Substitutions in an antibody Fv designed against rubredoxin

The starting design was an antibody Fv modelled against the cysteine-bearing loops of rubredoxin, a small iron-binding electron carrier. All structures and binding outcomes were computational estimates, and none was measured.

Target sequence: MGSSTSPRMEWIWHTEVDKMAKYECQVCGYVYDEAEGDPDNDIPAGTKWEDLPDDWVCPVCGASKDQFEKIED

Starting design: VH: QVQLQQSGAEVKKPGESLKISCKGSGYTFTKHLIGWVRQMPGKGLEWMGIIYPGISYIRYSPSFQGQVTISADKSISTAYMQWSSLKASDTAMYYCARTLTEEDEDGREVQISAFGIWGQGTMVTVSS VL: DIQMTQSPSTLSASVGDRVTITCRASQSIDNYLAWYQQKPGKAPKLLIYQASTLESGVPSRFSGSESGTEFTLTISSLQPDDFATYYCQQGKKGIYTFGQGTKLEIK

In silico complex, binder last:
Amino acid sequence: MGSSTSPRMEWIWHTEVDKMAKYECQVCGYVYDEAEGDPDNDIPAGTKWEDLPDDWVCPVCGASKDQFEKIED
Amino acid sequence: QVQLQQSGAEVKKPGESLKISCKGSGYTFTKHLIGWVRQMPGKGLEWMGIIYPGISYIRYSPSFQGQVTISADKSISTAYMQWSSLKASDTAMYYCARTLTEEDEDGREVQISAFGIWGQGTMVTVSS
Amino acid sequence: DIQMTQSPSTLSASVGDRVTITCRASQSIDNYLAWYQQKPGKAPKLLIYQASTLESGVPSRFSGSESGTEFTLTISSLQPDDFATYYCQQGKKGIYTFGQGTKLEIK
């Protein structure tokens, strides 16, 4: 983030940050927040849902990704 | 084998604080959910909240949010419920209970939203 | 918030009767429904979880079923040990809600 950021680069950066989503475990209510990740299981902050490994599970209850729903505004 | 041992009965006065305990044994304490359930004399069961001690994940019933504090001490496999100022309407039996787990198709343990193991209960009586 | 409406509140029956207790959820809870039995002075005992799965050690005369948001506990042939209070409980999204209870009494 510098004063020399081109319009195209700034648009890309802004879009990525502004579109961080949250997903709720339908079993236990744990929220995967893309902005926070799951660092204790080696998922860094900013990891998008689609980039989570298919074998990632809810750190609370063990539910698989297909038991999560995206939280809408 | 798997047991939840609750602290003994309490007789208290309004305005006093109280912390009751639920000690788990025979299983890995940090890998299971513990719930708290109230039963007022002659009444039904009311869920108060749940804790996953492994990461201190806590959910409260809306009816009890701000009224009690749920916590755990992993080093002694013990969950707690705490009141800062008891009321006569807090007179009730309080149970802790642990959720079931089952293996999924991949061999992973999954929490089931049902309480399979129950403590014996702690009777709390609050009277002037 | 999901409401669980349990009926009847009280049920009188004789040994050998077929007994049905019903819970209705105010919205979809998938199969996240459990049934408990409680006798006076004792903690609840889990009977059925995931709407229809019998907990280990529970007699096969107990069964559970679901249709949409309606859930049913059936005792096929009532035994003396079955006189107790029964509760349903939903557990979707880490929020748990018990029904009001059904007291099953000897007639």

Residues are numbered sequentially along each chain, and binder residues are marked VH or VL. In the starting model, VH Leu33, Tyr52, Ile55 and Tyr57 gathered around target Val60, and VH Tyr57 also hydrogen-bonded to the backbone of target Cys28, Gly29 and Tyr30. In CDR-H3, VH Arg108 formed a salt bridge with target Asp55, and VH Gln111 made a main-chain hydrogen bond with target Cys61. VL Tyr32 rested against target Val27, whose backbone paired with that of VL Lys93 and Gly94. Each mutant was compared with its parent sequence, the best design at that point.

The binder was first altered by VL Tyr32Gln/Lys92Gln. The CDR-L1 tyrosine had covered target Val27, while the CDR-L3 lysine only grazed target Gln26 and Val27. The predicted grip stayed about as it was, and the parent was retained. VL Gln32 made no lasting contact and some hydrogen bonds from VH to the target backbone disappeared, but VH Gln111 gained packing against target Val60, perhaps in compensation.

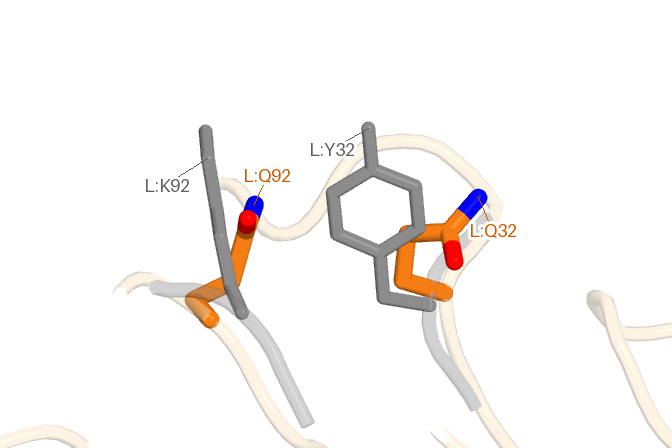
VL Tyr32Gln/Lys92Gln, with the old binder laid onto the new pose, old side chains gray and new ones orange; target residues, blue in other close-ups, are too distant to be drawn. The close-ups each come from a single predicted structure, whose polar contacts are dashed; the discussion ignores those that don't recur across predictions.

VH Tyr52Phe/Glu109Ser changed a CDR-H2 tyrosine lying against target Pro59 and Val60 and a CDR-H3 glutamate at the fringe of target Cys61 and Gly62. The mutant was predicted to perform on par with the parent sequence and was set aside. VH Phe52 packed against target Val60 only, and VH Ser109 just reached target Cys61.

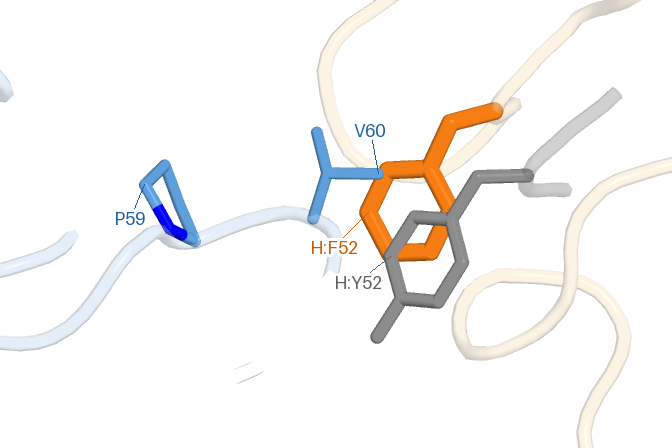
VH Tyr52Phe beside target Pro59 and Val60.

VH Glu109Leu/Val110Leu replaced adjacent CDR-H3 residues that both skimmed target Cys61 and Gly62. Introduced into the parent sequence, the pair produced no net change in predicted binding and was not kept. VH Leu110 settled against target Gly62 while VH Leu109 stayed marginal, suggesting that extra hydrophobic surface at this edge offered little.

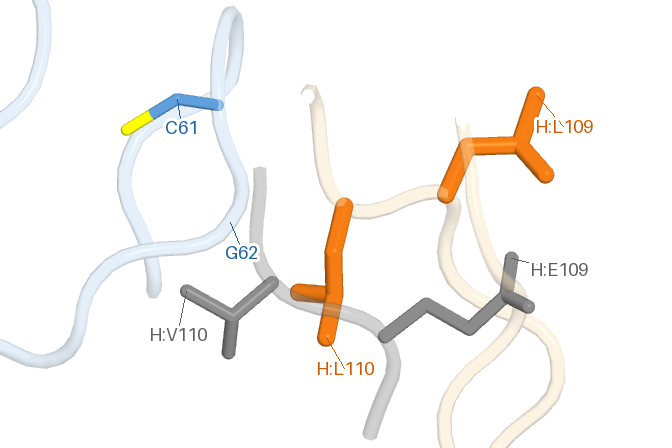
VH Glu109Leu/Val110Leu with target Cys61 and Gly62.

VH Tyr52Phe was then made alone, removing the hydroxyl from the ring that met target Pro59 and Val60. Calculations indicated that it strongly favored complex formation, and this mutant became the parent sequence. The phenylalanine kept target Val60 and gained no partner, so contacts alone did not explain the size of the gain. A fully nonpolar ring may be easier to bury beside a valine. The earlier neutral result suggested that VH Glu109Ser had offset the benefit, although variation between predictions could also have contributed.

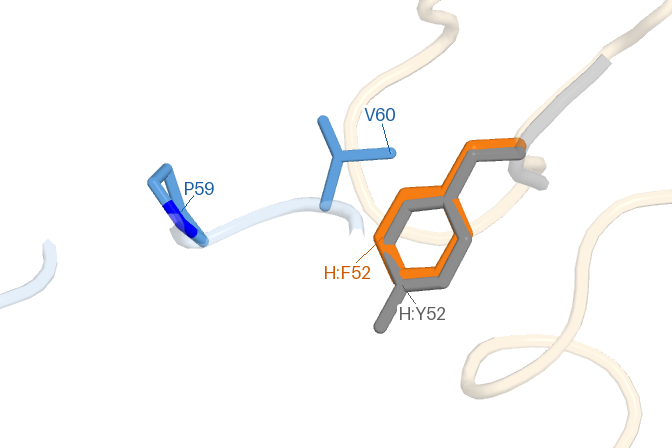
The single substitution VH Tyr52Phe with target Pro59 and Val60.

VH Asp104Thr removed a charge from a CDR-H3 position with no persistent target contact. This mutant was expected to bind much like its parent and was not carried forward. The threonine also stayed clear of the target, and a new hydrogen bond from VH Arg108 to the backbone of target Gly62 brought no evident advantage.

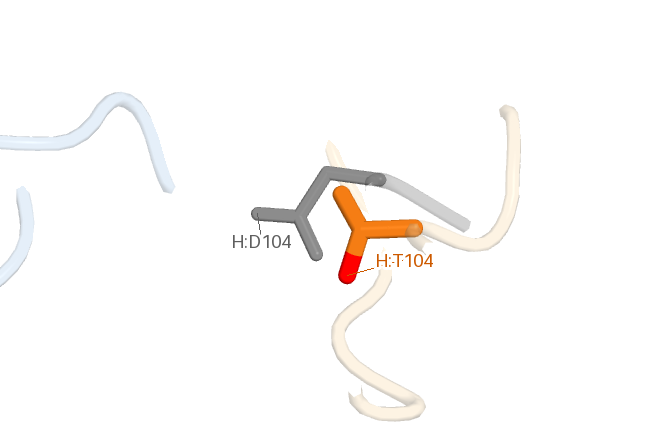
VH Asp104Thr, with no target residue near enough to be drawn.

The binder was next altered by VH Arg108Thr/VL Tyr32Phe. In the parent, the arginine lay against target Val57 and the tyrosine against target Gln26 and Val27. The modelled hold on the target was essentially unchanged, and the parent stood. VH Thr108 only brushed target Gly62, and VL Phe32 retained target Val27. VH Ile55 gained target Tyr30 as VH Val110 lost target Gly62. Neither the arginine nor the tyrosine hydroxyl appeared essential in this combination.

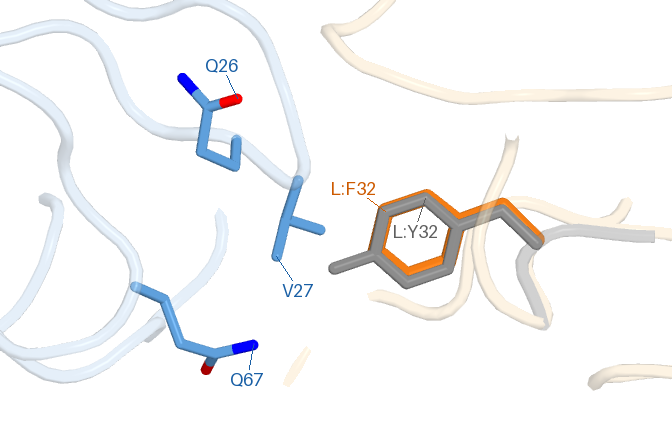
VL Tyr32Phe with target Gln26, Val27 and Gln67.

VH Arg59Tyr placed an aromatic ring at a CDR-H2 position that had made only glancing contact with target Cys28 and Gly29. The mutant was predicted to perform far worse than the parent sequence and was discarded. The complex could not be modelled reliably, so the new contacts were unknown. A rigid ring may have fitted poorly where the flexible arginine lay, or the positive charge may have mattered against this acidic target.

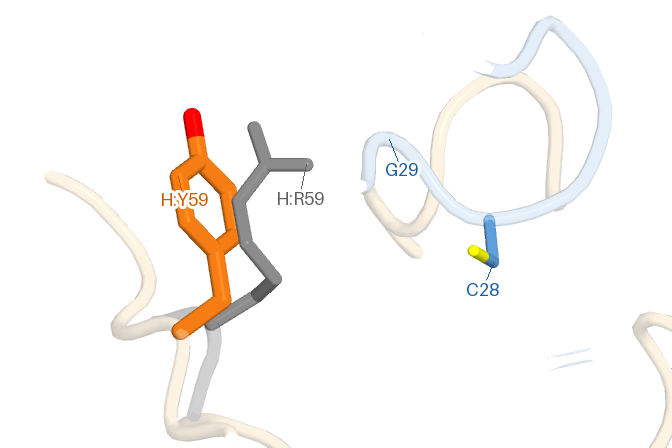
VH Arg59Tyr with target Cys28 and Gly29.

VH Tyr57Phe/VL Tyr32Thr removed both the VH hydroxyl directed at the backbone of target Cys28, Gly29 and Tyr30 and the VL ring over target Gln26 and Val27. Together they produced a loss in predicted binding, and neither was kept. VH Phe57 preserved its packing but not its hydrogen bonds, and VL Thr32 had no stable contact. VL Lys93 also lost a salt bridge that it made with target Glu24 in the parent. Either substitution could have been responsible.

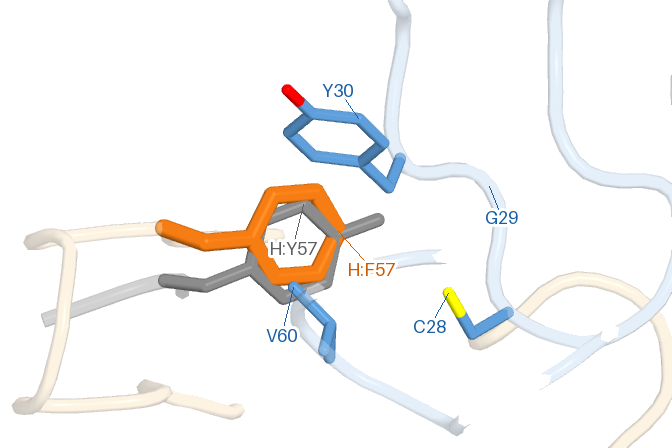
VH Tyr57Phe with target Cys28, Gly29, Tyr30 and Val60.

VL Tyr32Arg exchanged the ring over target Gln26 and Val27 for a long, charged side chain. Calculations indicated that this disfavored complex formation, and the parent was retained. The arginine scarcely reached either residue, and was probably a poorer cover for the nonpolar valine.

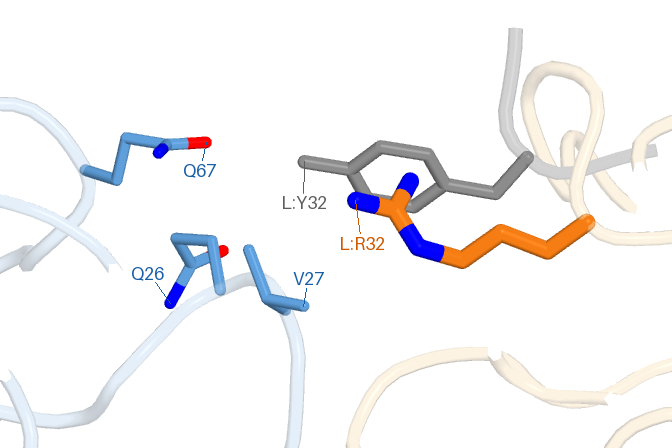
VL Tyr32Arg with target Gln26, Val27 and Gln67.

VL Tyr32Ile put a branched aliphatic residue in place of the same ring. This mutant was predicted to bind more loosely and was dropped. The isoleucine made no sustained contact, and VH Tyr57 lost its hydrogen bond to target Gly29, although VH Ile55 gained target Tyr30 and VL Lys93 a hydrogen bond to target Gln26. Hydrophobicity alone seemed insufficient, possibly because branching close to the backbone gave an unsuitable shape.

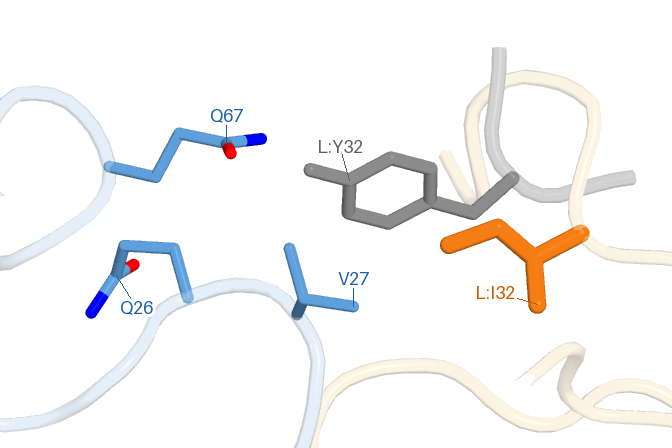
VL Tyr32Ile with target Gln26, Val27 and Gln67.

The binder was then altered by VH Glu103Leu/VL Leu33Phe, at CDR-H3 and CDR-L1 positions that did not stably engage the target. Its predicted grip tightened, and both substitutions joined VH Phe52 in the parent sequence. Neither new residue made steady contact, leaving the gain unexplained by the interface. Better support of the loops, or less negative charge facing an acidic target, was plausible, but the two substitutions were not tested separately.

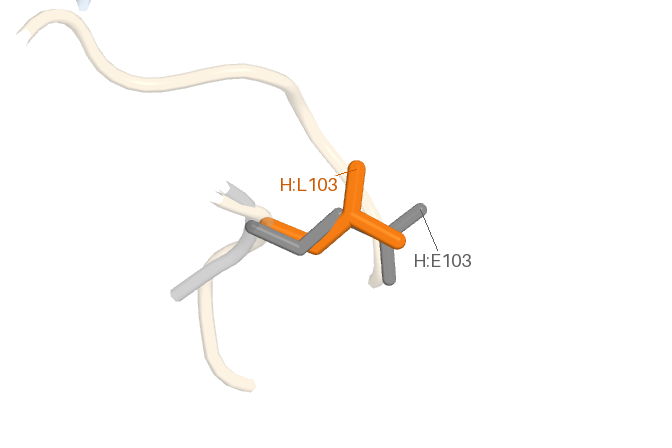
VH Glu103Leu, with no target residue near enough to be drawn.

VL Gly94Trp added a bulky side chain to the CDR-L3 glycine whose main chain hydrogen-bonded to that of target Val27. In the predictions, the mutant performed far worse than the parent sequence, and it was rejected. No dependable binding orientation emerged. Such a close approach between backbones probably left no room for an indole, and the loop may also have needed the flexibility of glycine.

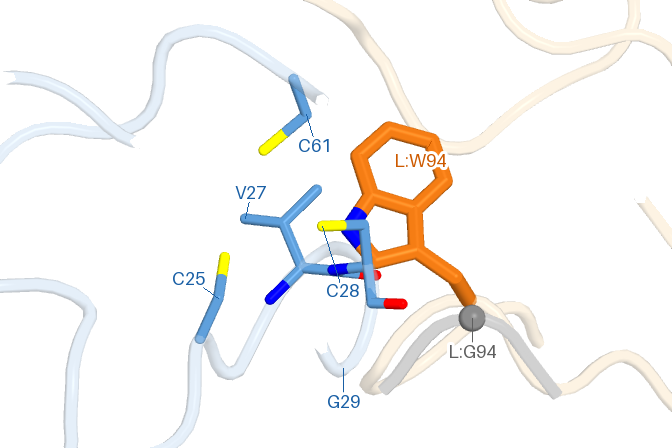
VL Gly94Trp laid onto the earlier design's pose, with target Cys25, Val27, Cys28, Gly29 and Cys61.

VH Tyr57His replaced the residue that bonded to the backbone of target Cys28, Gly29 and Tyr30 while lying against target Tyr30 and Val60. Introduced into the parent sequence, it produced a loss in computed binding and was not adopted. Histidine kept the packing but bonded only to target Cys28, and a new hydrogen bond between VL Tyr32 and target Gln67 did not make up the difference. Together with the VH Phe57 mutant, this suggested that the site needed the full reach of the tyrosine hydroxyl.

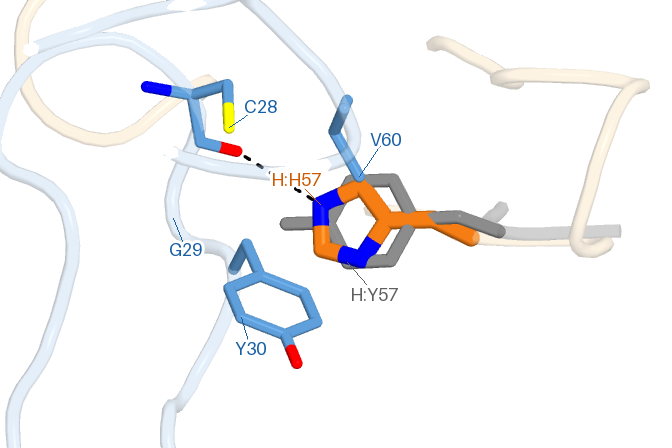
VH Tyr57His with target Cys28, Gly29, Tyr30 and Val60.

VH Arg59Trp changed the arginine bordering target Cys28 and Gly29. Calculations indicated that it strongly disfavored complex formation, and the arginine was retained. Tryptophan found no stable partner, VH Leu33 lost target Val60, and VH Tyr57 lost its hydrogen bonds to target Cys28 and Gly29. An aromatic residue here apparently disturbed the neighboring interface, which would also account for the tyrosine result.

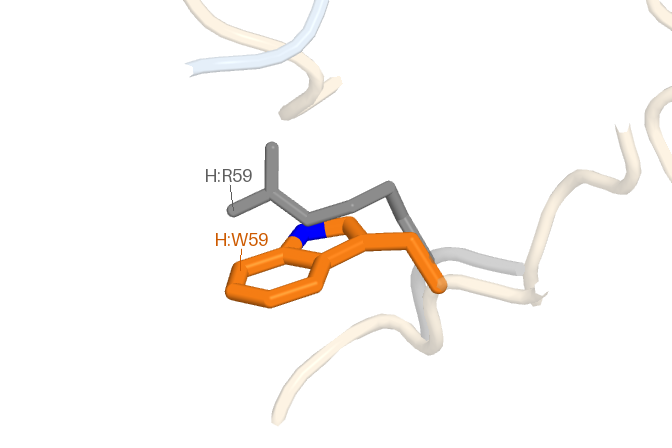
VH Arg59Trp, with the old binder laid onto the new pose and no target residue near enough to be drawn.

VH Phe52Asp/Val110Phe put a carboxylate in place of the ring on target Val60 and enlarged the valine resting on target Gly62. This mutant was expected to bind far more loosely and was discarded. VH Asp52 only grazed target Pro59 and Val60, whereas VH Phe110 still met target Gly62. VH Gln111 lost a hydrogen bond to the backbone of target Val60, although new ones formed elsewhere. A charge in the hydrophobic cluster was the likelier cause, but it was not isolated.

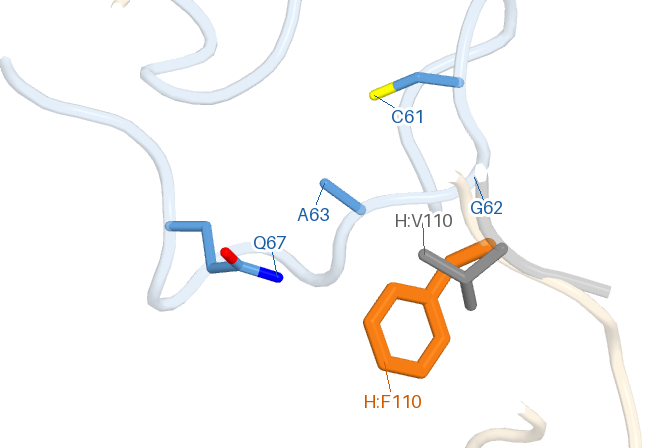
VH Val110Phe with target Cys61, Gly62, Ala63 and Gln67.

The binder was altered by VH Gly116Ala/VL Tyr32Leu, combining a CDR-H3 glycine that lacked steady target contact with the tyrosine over target Gln26 and Val27. Its modelled grip tightened, and the mutant became the parent sequence. The contacts did not explain this: VH Ala116 stayed off the target, VL Leu32 touched it only lightly, VH Val110 lost target Gly62, and VH Ser113 lost a hydrogen bond to target Val27. Alanine may have stiffened CDR-H3, or leucine may have fitted better than isoleucine had, but neither could be credited alone.

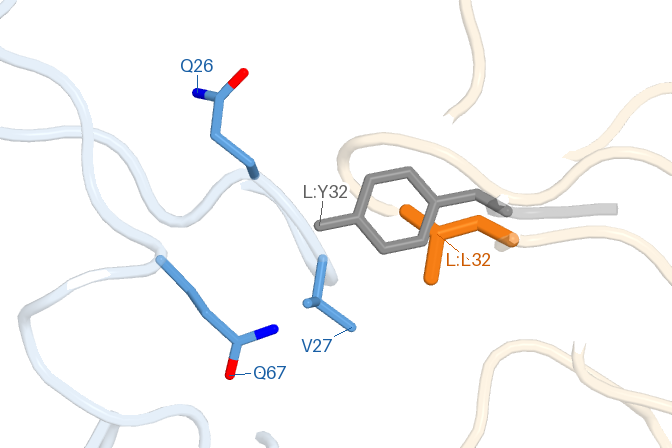
VL Tyr32Leu with target Gln26, Val27 and Gln67.

VH Phe52Ile exchanged the ring against target Val60 for a smaller, branched hydrophobe. The mutant was predicted to perform far worse than the parent sequence and was not kept. Isoleucine still reached target Val60, but VH Leu33 lost that residue, VH Ile55 lost target Tyr30, and VH Tyr57 no longer packed against target Gly29. The flat ring therefore seemed to help position its neighbors.

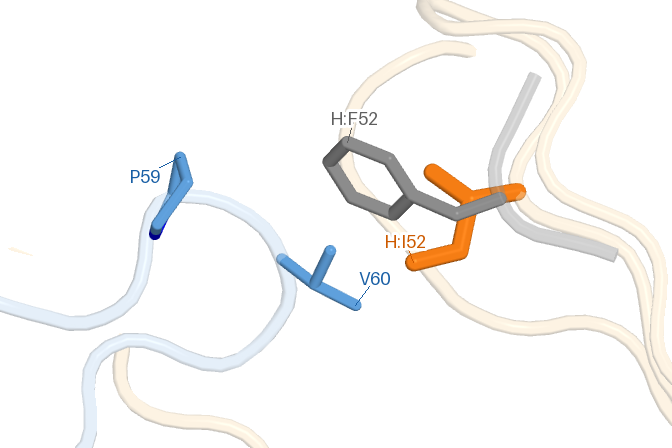
VH Phe52Ile with target Pro59 and Val60.

The best design overall carried VH Tyr52Phe/Glu103Leu/Gly116Ala and VL Tyr32Leu/Leu33Phe. It was predicted to bind far better than the starting design, and its interface was modelled with moderate confidence.

Final design: VH: QVQLQQSGAEVKKPGESLKISCKGSGYTFTKHLIGWVRQMPGKGLEWMGIIFPGISYIRYSPSFQGQVTISADKSISTAYMQWSSLKASDTAMYYCARTLTELDEDGREVQISAFAIWGQGTMVTVSS VL: DIQMTQSPSTLSASVGDRVTITCRASQSIDNLFAWYQQKPGKAPKLLIYQASTLESGVPSRFSGSESGTEFTLTISSLQPDDFATYYCQQGKKGIYTFGQGTKLEIK

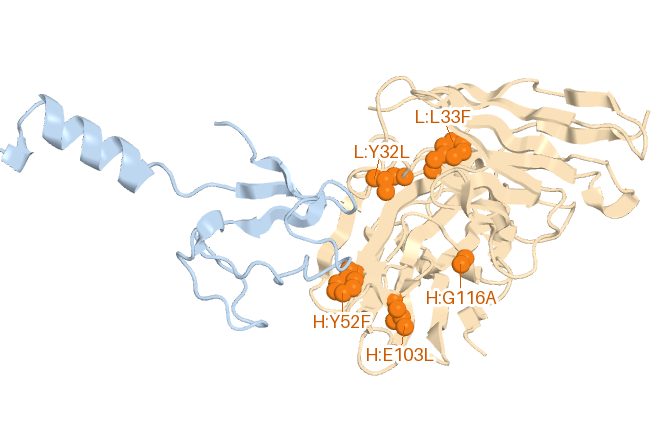
The final complex, with the target pale blue, the binder pale orange and side chains that differ from the start shown as orange spheres.

Overall, the predictions favored a binder that enclosed target Val60 in nonpolar side chains and hydrogen-bonded to the exposed backbone of the cysteine loops. VH Leu33, Phe52, Ile55 and Tyr57 formed the enclosure. Phenylalanine was the preferred residue tried at VH 52, whereas VH 57 favored tyrosine, whose hydroxyl could reach the backbone of target Cys28, Gly29 and Tyr30. VH Gln111 held the backbone of target Val60 and Cys61. VL Lys93 and Gly94 held that of target Val27, with the lysine also engaging target Gln26 and forming a salt bridge with target Glu24.

The predictions argued against aromatic replacements for VH Arg59, bulk at VL Gly94, loss of the VH Tyr57 hydroxyl, and isoleucine or, probably, an acidic residue at VH 52. VL 32 was less clear: arginine and isoleucine were disfavored alone, whereas glutamine, phenylalanine and leucine were accommodated alongside other substitutions. Added bulk near target Gly62 brought no evident benefit. The favored designs preserved the central packing and backbone hydrogen bonds, and some of their predicted gain came from loop positions with no steady target contact.